# Designing a helical minibinder against an OmpH family protein

A binder for this site has to cover nonpolar patches on long helices while accommodating the many charged and polar side chains around them. Each position poses a choice between burying carbon and pairing with a polar group. The target was an OmpH family outer membrane protein from a Deltaproteobacteria bacterium, and the binder was a 65-residue minibinder with two helices.

Target sequence: MRRLWVWIVAFTLLGALPVEARSIKIGYVDVQRVLSESRRGQEAKARIEARGAELDRRFQQMQREVKALKEEIEKKGSLMSESALRERQRQYEQKVRQLEDFVRDSRQELQEMERQMVSDLLKEIEGIIAEIGKKEGYTLILEKHRSFILYAPEEIDLTEEVIKALDSKGK

Starting binder sequence: DDDDDDDDDDLADWVSSEFRIITDAIAKSMAEAREDADDDDDIDDAITAAYRAFFSAFRRYFASR

The two are predicted to dock like this:
């Protein structure tokens, strides 16, 4: 029966479907460089620096007050009544504690301020990277310093494109 | 308020790690000064030195960024 083996051969040939070949497109981003070179990153840096300078001025004022009181006790303490000397010593100890507290509070404030600004910027940067990846057909986009990249050509470096996109949307 | 925050936190922690190391060093210096100041009249000088080291490191960190 000629028709039977013809159909057997036809079924075998119809089972061979083409497999689509997919290209792989990989990029990387230097996120620290995006933070340092973008307008948004430079504005955050300037704000943290300005707060640090303000805290430094306040510390210097407090430190001068502590020093002045210490010098008063050292130079004039023998001329004071016992009660007056004790009051000056108590004031000195209080101001030293205030100086200590100020240093601790300043460190905590600056750390939290930097962390919050970095966190907010990183969320925006990651959104921009995802948009670039979708738009330009990337399979994978890697962070330069966390991905243990031993070699990559500069042609796949997306850092400048991310900086431009961040600066154009940051309004 | 989403699982995406976990990945952002790890990257943020890594980016901020140098700043945290620099600013945490002052807390260690302050604690050491308090332990070393038994009857020492120089606790205010130790606090000032620790702060000056901190602020110097703070300024260098931002000058390099």
């Amino acid at each position: 029966m000629r028709r039977l083996w013809v159909w057997i051969v036809a079924f075998t040939l119809l089972g061979a479907l083409p497999v689509e070949a997919r290209s792989i497109k990989i990029g990387y981003v230097d996120v620290q460089r995006v933070l340092s070179e973008s307008r948004r990153g430079q504005e955050a840096k300037a704000r943290i620096e300005a707060r640090g300078a303000e805290l430094d001025r306040r510390f210097q004022q407090m430190q001068r007050e502590v020093k002045a009181l210490k010098e008063e006790i050292e130079k004039k303490g023998s001329l004071m009544s016992e009660s007056a000397l004790r009051e000056r010593q108590r004031q000195y100890e209080q101001k030293v504690r205030q100086l200590e507290d100020f240093v601790r509070d300043s460190r905590q404030e600056l750390q939290e301020m930097e962390r919050q600004m970095v966190s907010d910027l990183l969320k925006e940067i990651e959104g921009i990277i995802a948009e670039i990846g979708k738009k330009e057909g990337y399979t994978l986009i890697l962070e330069k310093h966390r991905s243990f990249i031993l070699y990559a050509p500069e042609e796949i470096d997306l850092t400048e494109e991310v900086i431009k996109a961040l600066d154009s949307k940051g309004k | 308020d989403d699982d995406d925050d976990d990945d952002d936190d790890d990257l943020a922690d890594w980016v901020s790690s140098e700043f945290r190391i620099i600013t945490d060093a002052i807390a260690k210096s302050m604690a050491e000064a308090r332990e070393d100041a038994d009857d020492d009249d120089d606790i205010d000088d130790a606090i000032t030195a620790a702060y000056r080291a901190f602020f110097s490191a703070f300024r260098r960190y931002f000058a390099s960024r």

All structures were computer models, and the effects on binding were predicted from their interfaces rather than measured. Each candidate was made from the current lead, initially the starting binder, and compared with it.

## The face of the second helix

The predicted effect of Asp8→Asn/Ile47→Arg on affinity was strongly detrimental. The binder could not be placed reliably, and the pair was dropped. Binder Asp8 had sat near the like-charged target Glu126, while Ile47 had packed against target Leu99 and Glu100. Burying arginine beside a leucine could have outweighed any relief of repulsion, but the two substitutions were not tested separately.

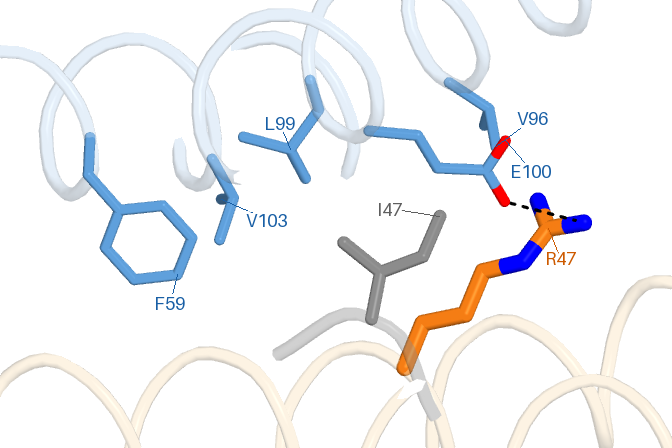
Ile47→Arg near target Phe59, Val96, Leu99, Glu100 and Val103, with the old side chain gray, the new one orange and target residues blue. In every panel, a dashed line is a polar contact in that particular model; the text counts only contacts that most of the models share.

Phe58→Trp was flagged as probably a looser binder than the current lead, and was set aside. The phenylalanine had nestled among target Ile48, Glu49, Gly52 and Leu110. No dependable model emerged with tryptophan. A glycine leaves a shallow hollow on a helix, and the larger indole may not have fitted there.

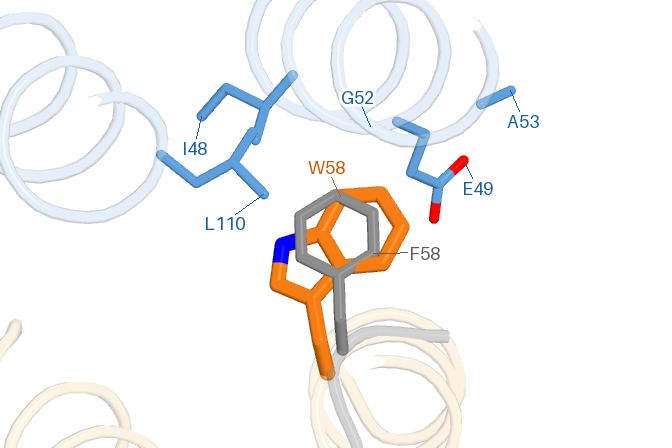
Phe58→Trp near target Ile48, Glu49, Gly52, Ala53 and Leu110.

When Asp44→Phe was introduced, predicted binding improved, and this candidate became the current lead. The aspartate had touched target Val66, formed a salt bridge with Lys70 and hydrogen-bonded to Tyr92. Phenylalanine gave up those polar bonds and lay against target Gln63, Val66, Lys67, Val96 and Leu99. Covering this largely aliphatic patch was apparently worth more than an exposed ion pair. Binder Asp41 also took over the hydrogen bond to target Tyr92.

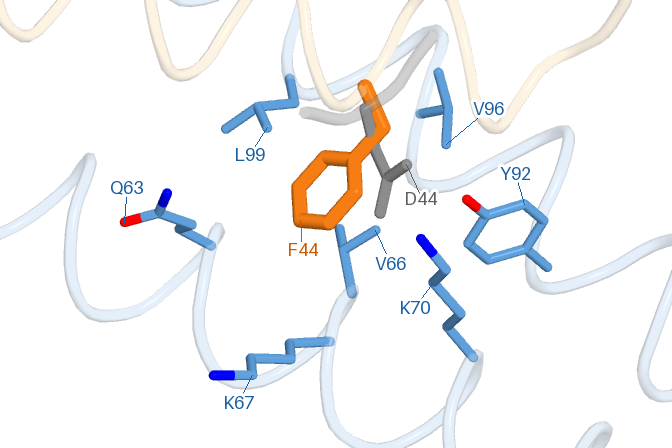
Asp44→Phe among target Gln63, Val66, Lys67, Lys70, Tyr92, Val96 and Leu99.

Asp40→Asn was a probable wash for binding and was not kept. The aspartate had rested on target Tyr92, Glu93 and Val96, close to the negative charge of Glu93. Asparagine removed that repulsion but no longer reached Val96. The effects may have cancelled, or both may have been small.

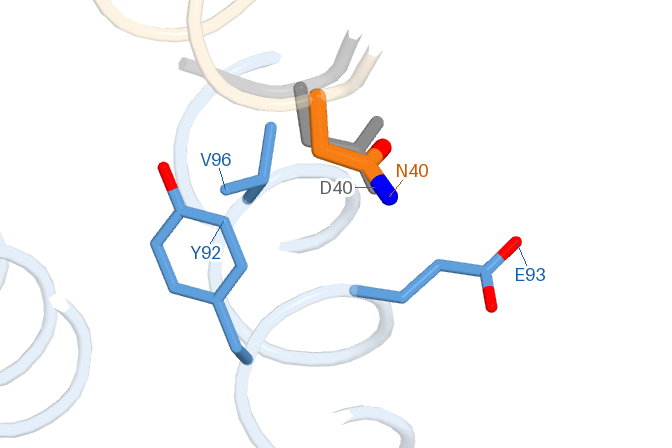
Asp40→Asn beside target Tyr92, Glu93 and Val96.

With Asp41→Phe/Tyr51→Val introduced, predicted affinity held steady, so the current lead stayed. Binder position 41 shed a repulsion with target Glu74, but also lost its hydrogen bond to Tyr92 and found no lasting partner. Valine at 51 still touched target Phe59 and Val103, without the tyrosine's hydrogen bonds to the backbone of Leu55 and Asp56. Those bonds seemed dispensable, although a new salt bridge from binder Asp45 to target Lys70 may have compensated.

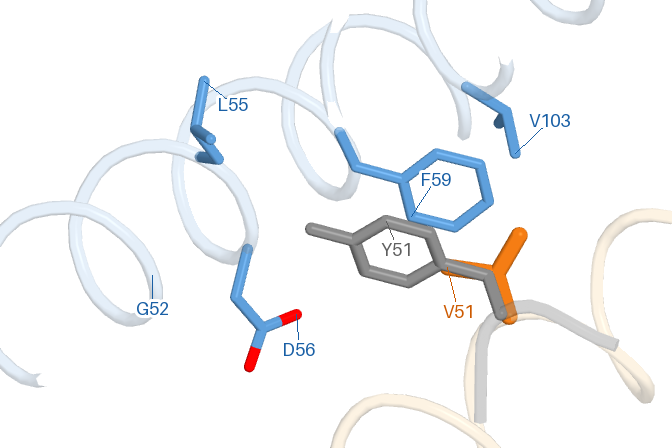
Tyr51→Val near target Gly52, Leu55, Asp56, Phe59 and Val103.

Phe62→Ser seemed, in the prediction, to diminish affinity sharply, and was discarded. Near the end of the second helix, the ring had covered target Lys45, Ile48 and Glu49. Serine made a backbone hydrogen bond to Lys45 and touched Glu49, but left Ile48. A small polar group was probably a poor replacement for that nonpolar cover.

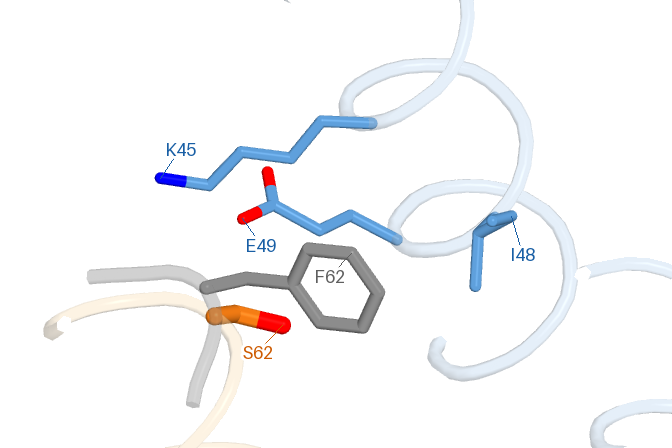
Phe62→Ser beside target Lys45, Ile48 and Glu49.

## The first helix and the adjoining aromatic contacts

The computed effect of Ser16→Tyr/Arg34→Asn was a large loss of affinity. The complex could not be modelled with confidence, and neither substitution was kept. Binder Ser16 had hydrogen-bonded to target Glu114, and Arg34 had formed a salt bridge with target Glu100. Tyrosine may have crowded the first site, or the short, neutral asparagine may have left the second unpaired.

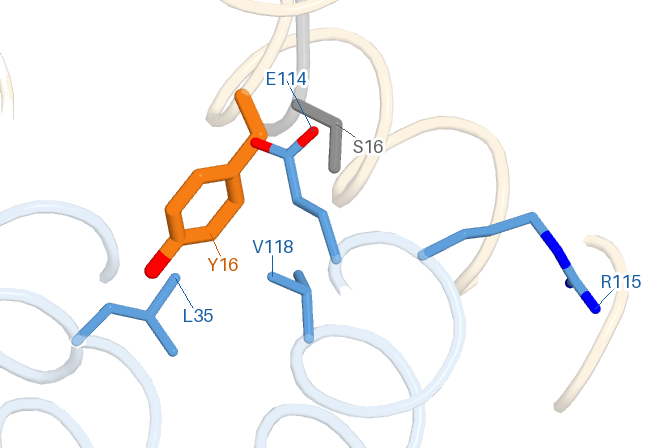
Ser16→Tyr near target Leu35, Glu114, Arg115 and Val118.

Phe19→Tyr/Phe62→Tyr was flagged as probably much looser than the current lead, which was retained. Binder Phe19 had packed against target Leu110, Gln111 and Glu114, whereas tyrosine kept only Gln111. At binder position 62, tyrosine merely grazed target Lys45 and Glu114. A buried hydroxyl needs both room and a partner, and one or both sites may have lacked them.

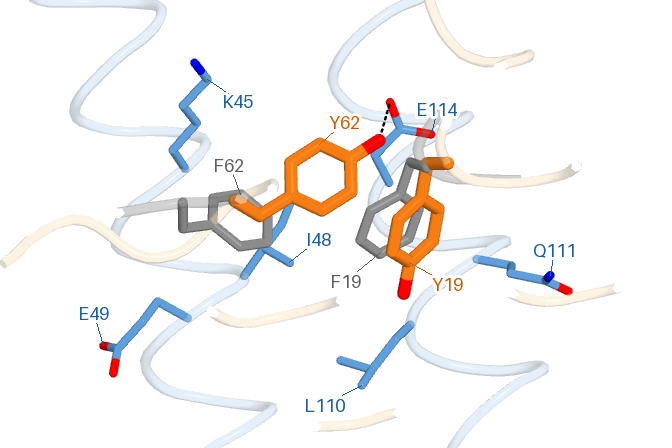
Phe62→Tyr and Phe19→Tyr with target Lys45, Ile48, Glu49, Leu110, Gln111 and Glu114.

When Trp14→Asp was introduced, modelled binding was essentially unchanged, and tryptophan was kept. The indole had lain against target Gln32, Glu143, His145 and Arg146. Aspartate instead formed a salt bridge with Arg146, as did binder Asp10, while binder Leu11 gained contact with target Glu143 and Arg146. At this polar edge, charge pairing apparently could stand in for aromatic packing.

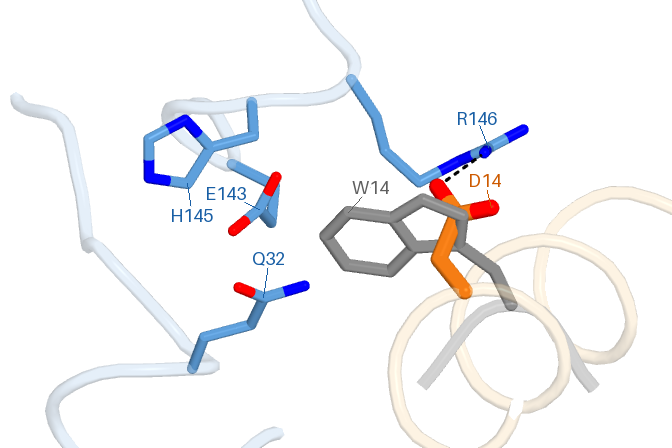
Trp14→Asp near target Gln32, Glu143, His145 and Arg146.

Asp24→Glu made no probable difference to binding and was not adopted. The aspartate had a salt bridge with target Arg107 and a hydrogen bond to Gln111, while the longer glutamate held no persistent contact. These bonds probably contributed little, as is common where water competes for the same groups.

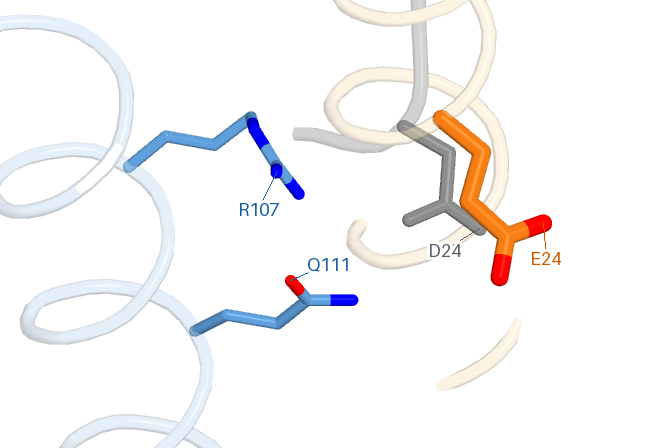
Asp24→Glu beside target Arg107 and Gln111.

With Thr23→Tyr introduced, predicted affinity fell steeply, and the candidate was dropped. Threonine had fitted against target Arg107 and Gln111, hydrogen-bonding to the latter. Tyrosine reached target Leu110 as well but lost that bond, and binder Trp14, Asp24 and Phe44 each lost a contact. Such scattered losses suggested that the large ring had shifted the binder on the target.

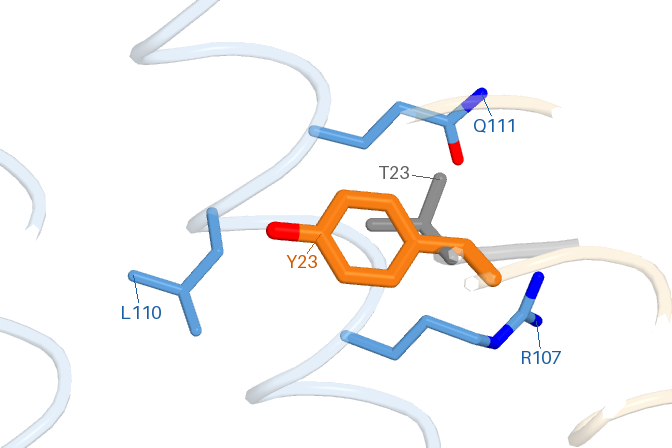
Thr23→Tyr against target Arg107, Leu110 and Gln111.

Phe19→Lys seemed to weaken computed affinity greatly and was not carried forward. No trustworthy bound arrangement was found. Although lysine could in principle pair with target Glu114, it removed the ring from target Leu110 and brought a charge to a site that probably needed nonpolar packing.

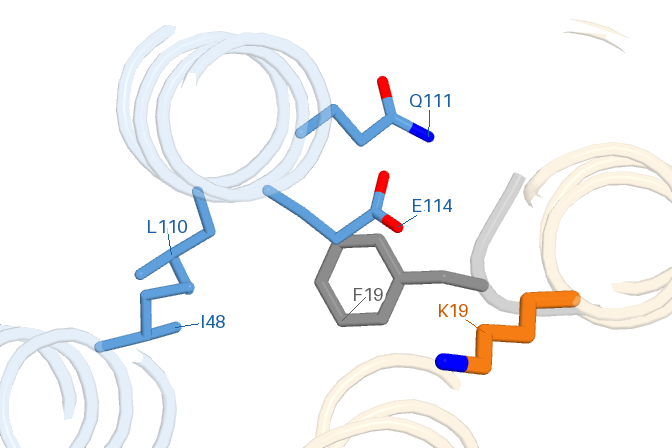
Phe19→Lys near target Ile48, Leu110, Gln111 and Glu114.

## The middle stretches of both helices

The expected effect of Phe55→Pro on affinity was detrimental, so phenylalanine stayed. Its ring had lain over target Gly52, Ala53 and Asp56, whereas proline only brushed Asp56. Binder Tyr51 also lost its hydrogen bonds to the target backbone, and binder Phe58 lost contact with target Gly52. Proline lacks the amide hydrogen that a helix needs, so distortion may have added to the cost of removing the ring.

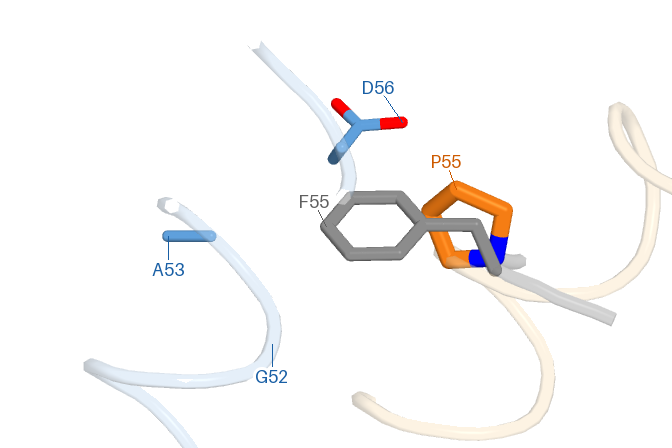
Phe55→Pro beside target Gly52, Ala53 and Asp56.

Asp24→Ser/Arg34→Trp was flagged as probably far looser than the current lead and was discarded. Serine abandoned the salt bridge with target Arg107 and made only glancing contact with Gln111. Tryptophan still touched target Glu100 but could not pair with its charge. Because Asp24→Glu had lost its contacts without a predicted penalty, position 34 was the likelier cause, although neither substitution was isolated.

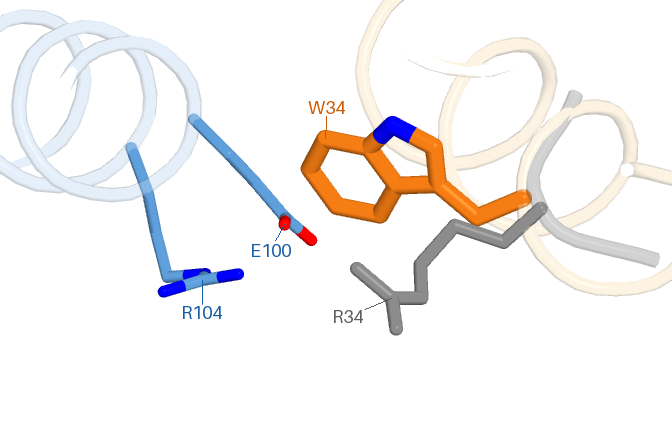
Arg34→Trp near target Glu100 and Arg104.

When Phe19→Asp was introduced, predicted binding declined markedly, and the current lead stood. The binder's placement was again uncertain. Aspartate removed the ring from target Leu110 and put a negative charge near target Glu114. Since lysine had also fared badly, the loss of nonpolar packing was a likelier explanation than the sign of the charge.

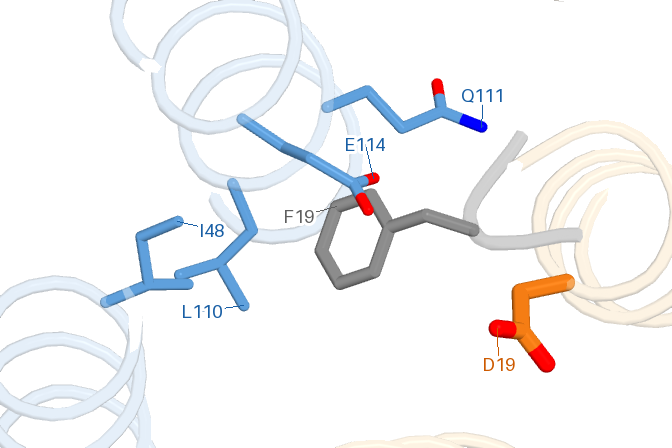
Phe19→Asp near target Ile48, Leu110, Gln111 and Glu114.

Ser16→Thr was a probable improvement in binding and became the current lead, joining Phe44. Serine's hydrogen bond to target Glu114 gave way to packing against Glu114 and Val118. The added methyl group plausibly filled a small gap beside the valine. Nearby, binder Ala12 gained contact with target Ser119, while binder Phe19 lost its contact with target Glu114.

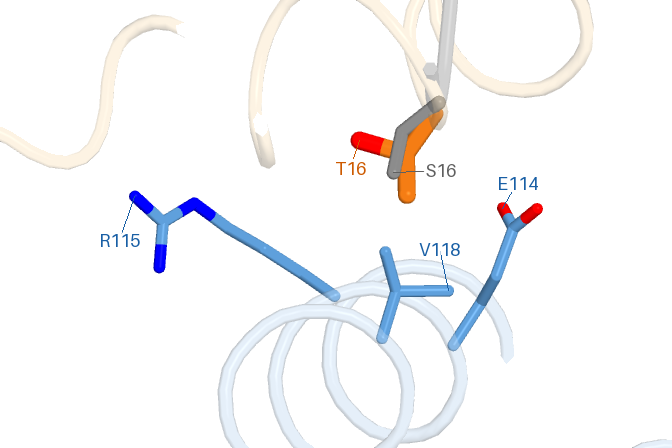
Ser16→Thr beside target Glu114, Arg115 and Val118.

## Around target Phe59 and Val118

With Arg20→Gln/Thr48→Tyr introduced, computed affinity dropped substantially, and the pair was left behind. Binder position 20 hardly touched the target with either side chain. At 48, threonine's hydrogen bond to target Gln63 was replaced by tyrosine packing against Phe59 and Gln63, while binder Asp40, Asp41 and Ile43 lost contacts. The ring may have pushed the start of the second helix away, though an effect of Gln20 could not be excluded.

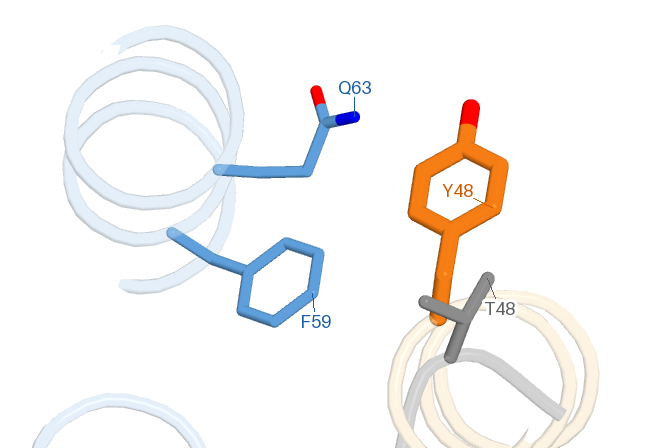
Thr48→Tyr against target Phe59 and Gln63.

Phe44→Gly/Phe55→His seemed to diminish predicted affinity severely, and neither substitution was retained. Glycine vacated the patch formed by target Gln63, Val66, Lys67 and Leu99, barely reaching Tyr92 and Val96. Histidine kept the contact that binder Phe55 had made with target Asp56. Lost packing and glycine's poor helix propensity pointed to position 44, but the more polar histidine may have contributed.

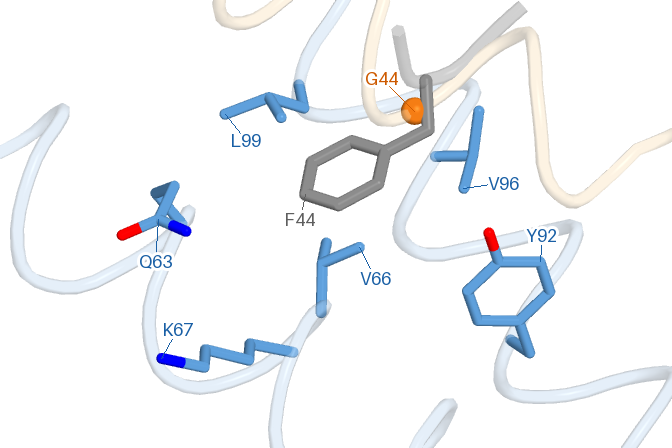
Phe44→Gly near target Gln63, Val66, Lys67, Tyr92, Val96 and Leu99.

The predicted effect of Val15→Ile/Tyr51→Phe on affinity was beneficial, and this candidate became the current lead. Isoleucine kept valine's contacts with target Leu35 and Val118 and extended to Gln32 and Leu122. Phenylalanine lost the tyrosine's hydrogen bond to target Asp56 but still packed against Asp56, Phe59 and Val103. Fuller packing at 15, removal of a hydroxyl at 51, or both could have explained the gain.

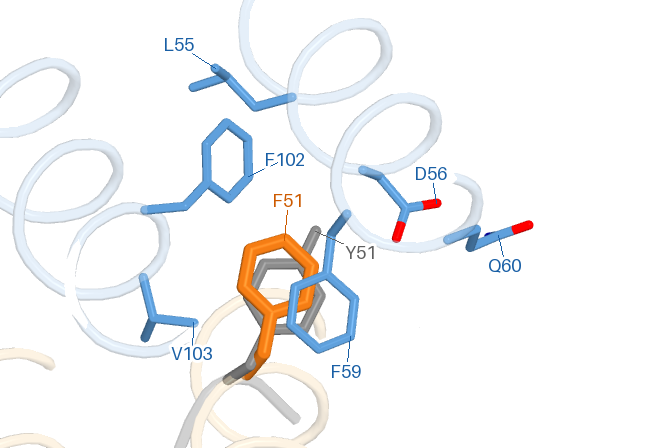
Tyr51→Phe among target Leu55, Asp56, Phe59, Gln60, Phe102 and Val103.

## The interface as a whole

The best design carried Val15→Ile/Ser16→Thr/Asp44→Phe/Tyr51→Phe. It was predicted to bind far better than the starting binder, and its interface was modelled with confidence.

Final binder sequence: DDDDDDDDDDLADWITSEFRIITDAIAKSMAEAREDADDDDDIFDAITAAFRAFFSAFRRYFASR

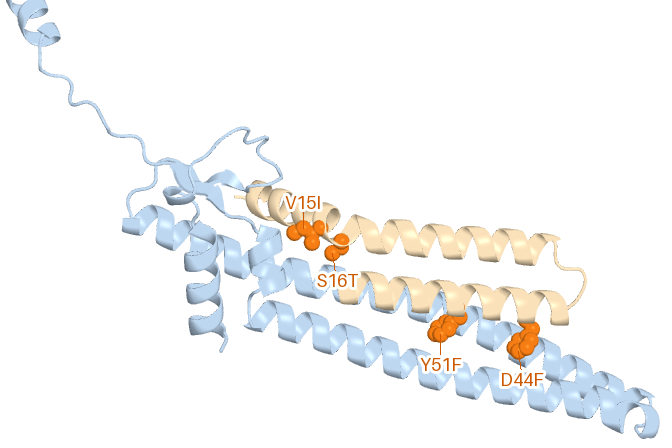
The final complex, with the target pale blue, the binder pale orange and side chains that differ from the start shown as orange spheres.

The predictions favored closely fitted nonpolar side chains along both binder helices. On the first, Phe19 covered target Leu110, while Ile15 and Thr16 met target Val118. On the second, Phe44 and Ile47 covered the patch around target Leu99, and Phe51 met target Phe59 and Val103. Binder Phe55, Phe58 and Phe62 continued that row across target Gly52 and Ile48.

Among polar residues, the predictions favored keeping the compact binder Thr23 at target Gln111. Binder Thr48 at target Gln63 and binder Arg34 at target Glu100 also looked worth keeping, although both were changed only alongside other substitutions. Binder positions 14, 24 and 40 tolerated the replacements tested singly, with no predicted gain.

The predictions argued against either charge at binder position 19, a small polar residue at 62, proline at 55 and larger rings at 23 or 58. Paired substitutions added more tentative warnings against tyrosine at 16, 19, 48 or 62, arginine at 47 and glycine at 44. Overall, they favored covering the target's nonpolar patches with side chains that fit the available space, even at the cost of a hydrogen bond or an exposed salt bridge.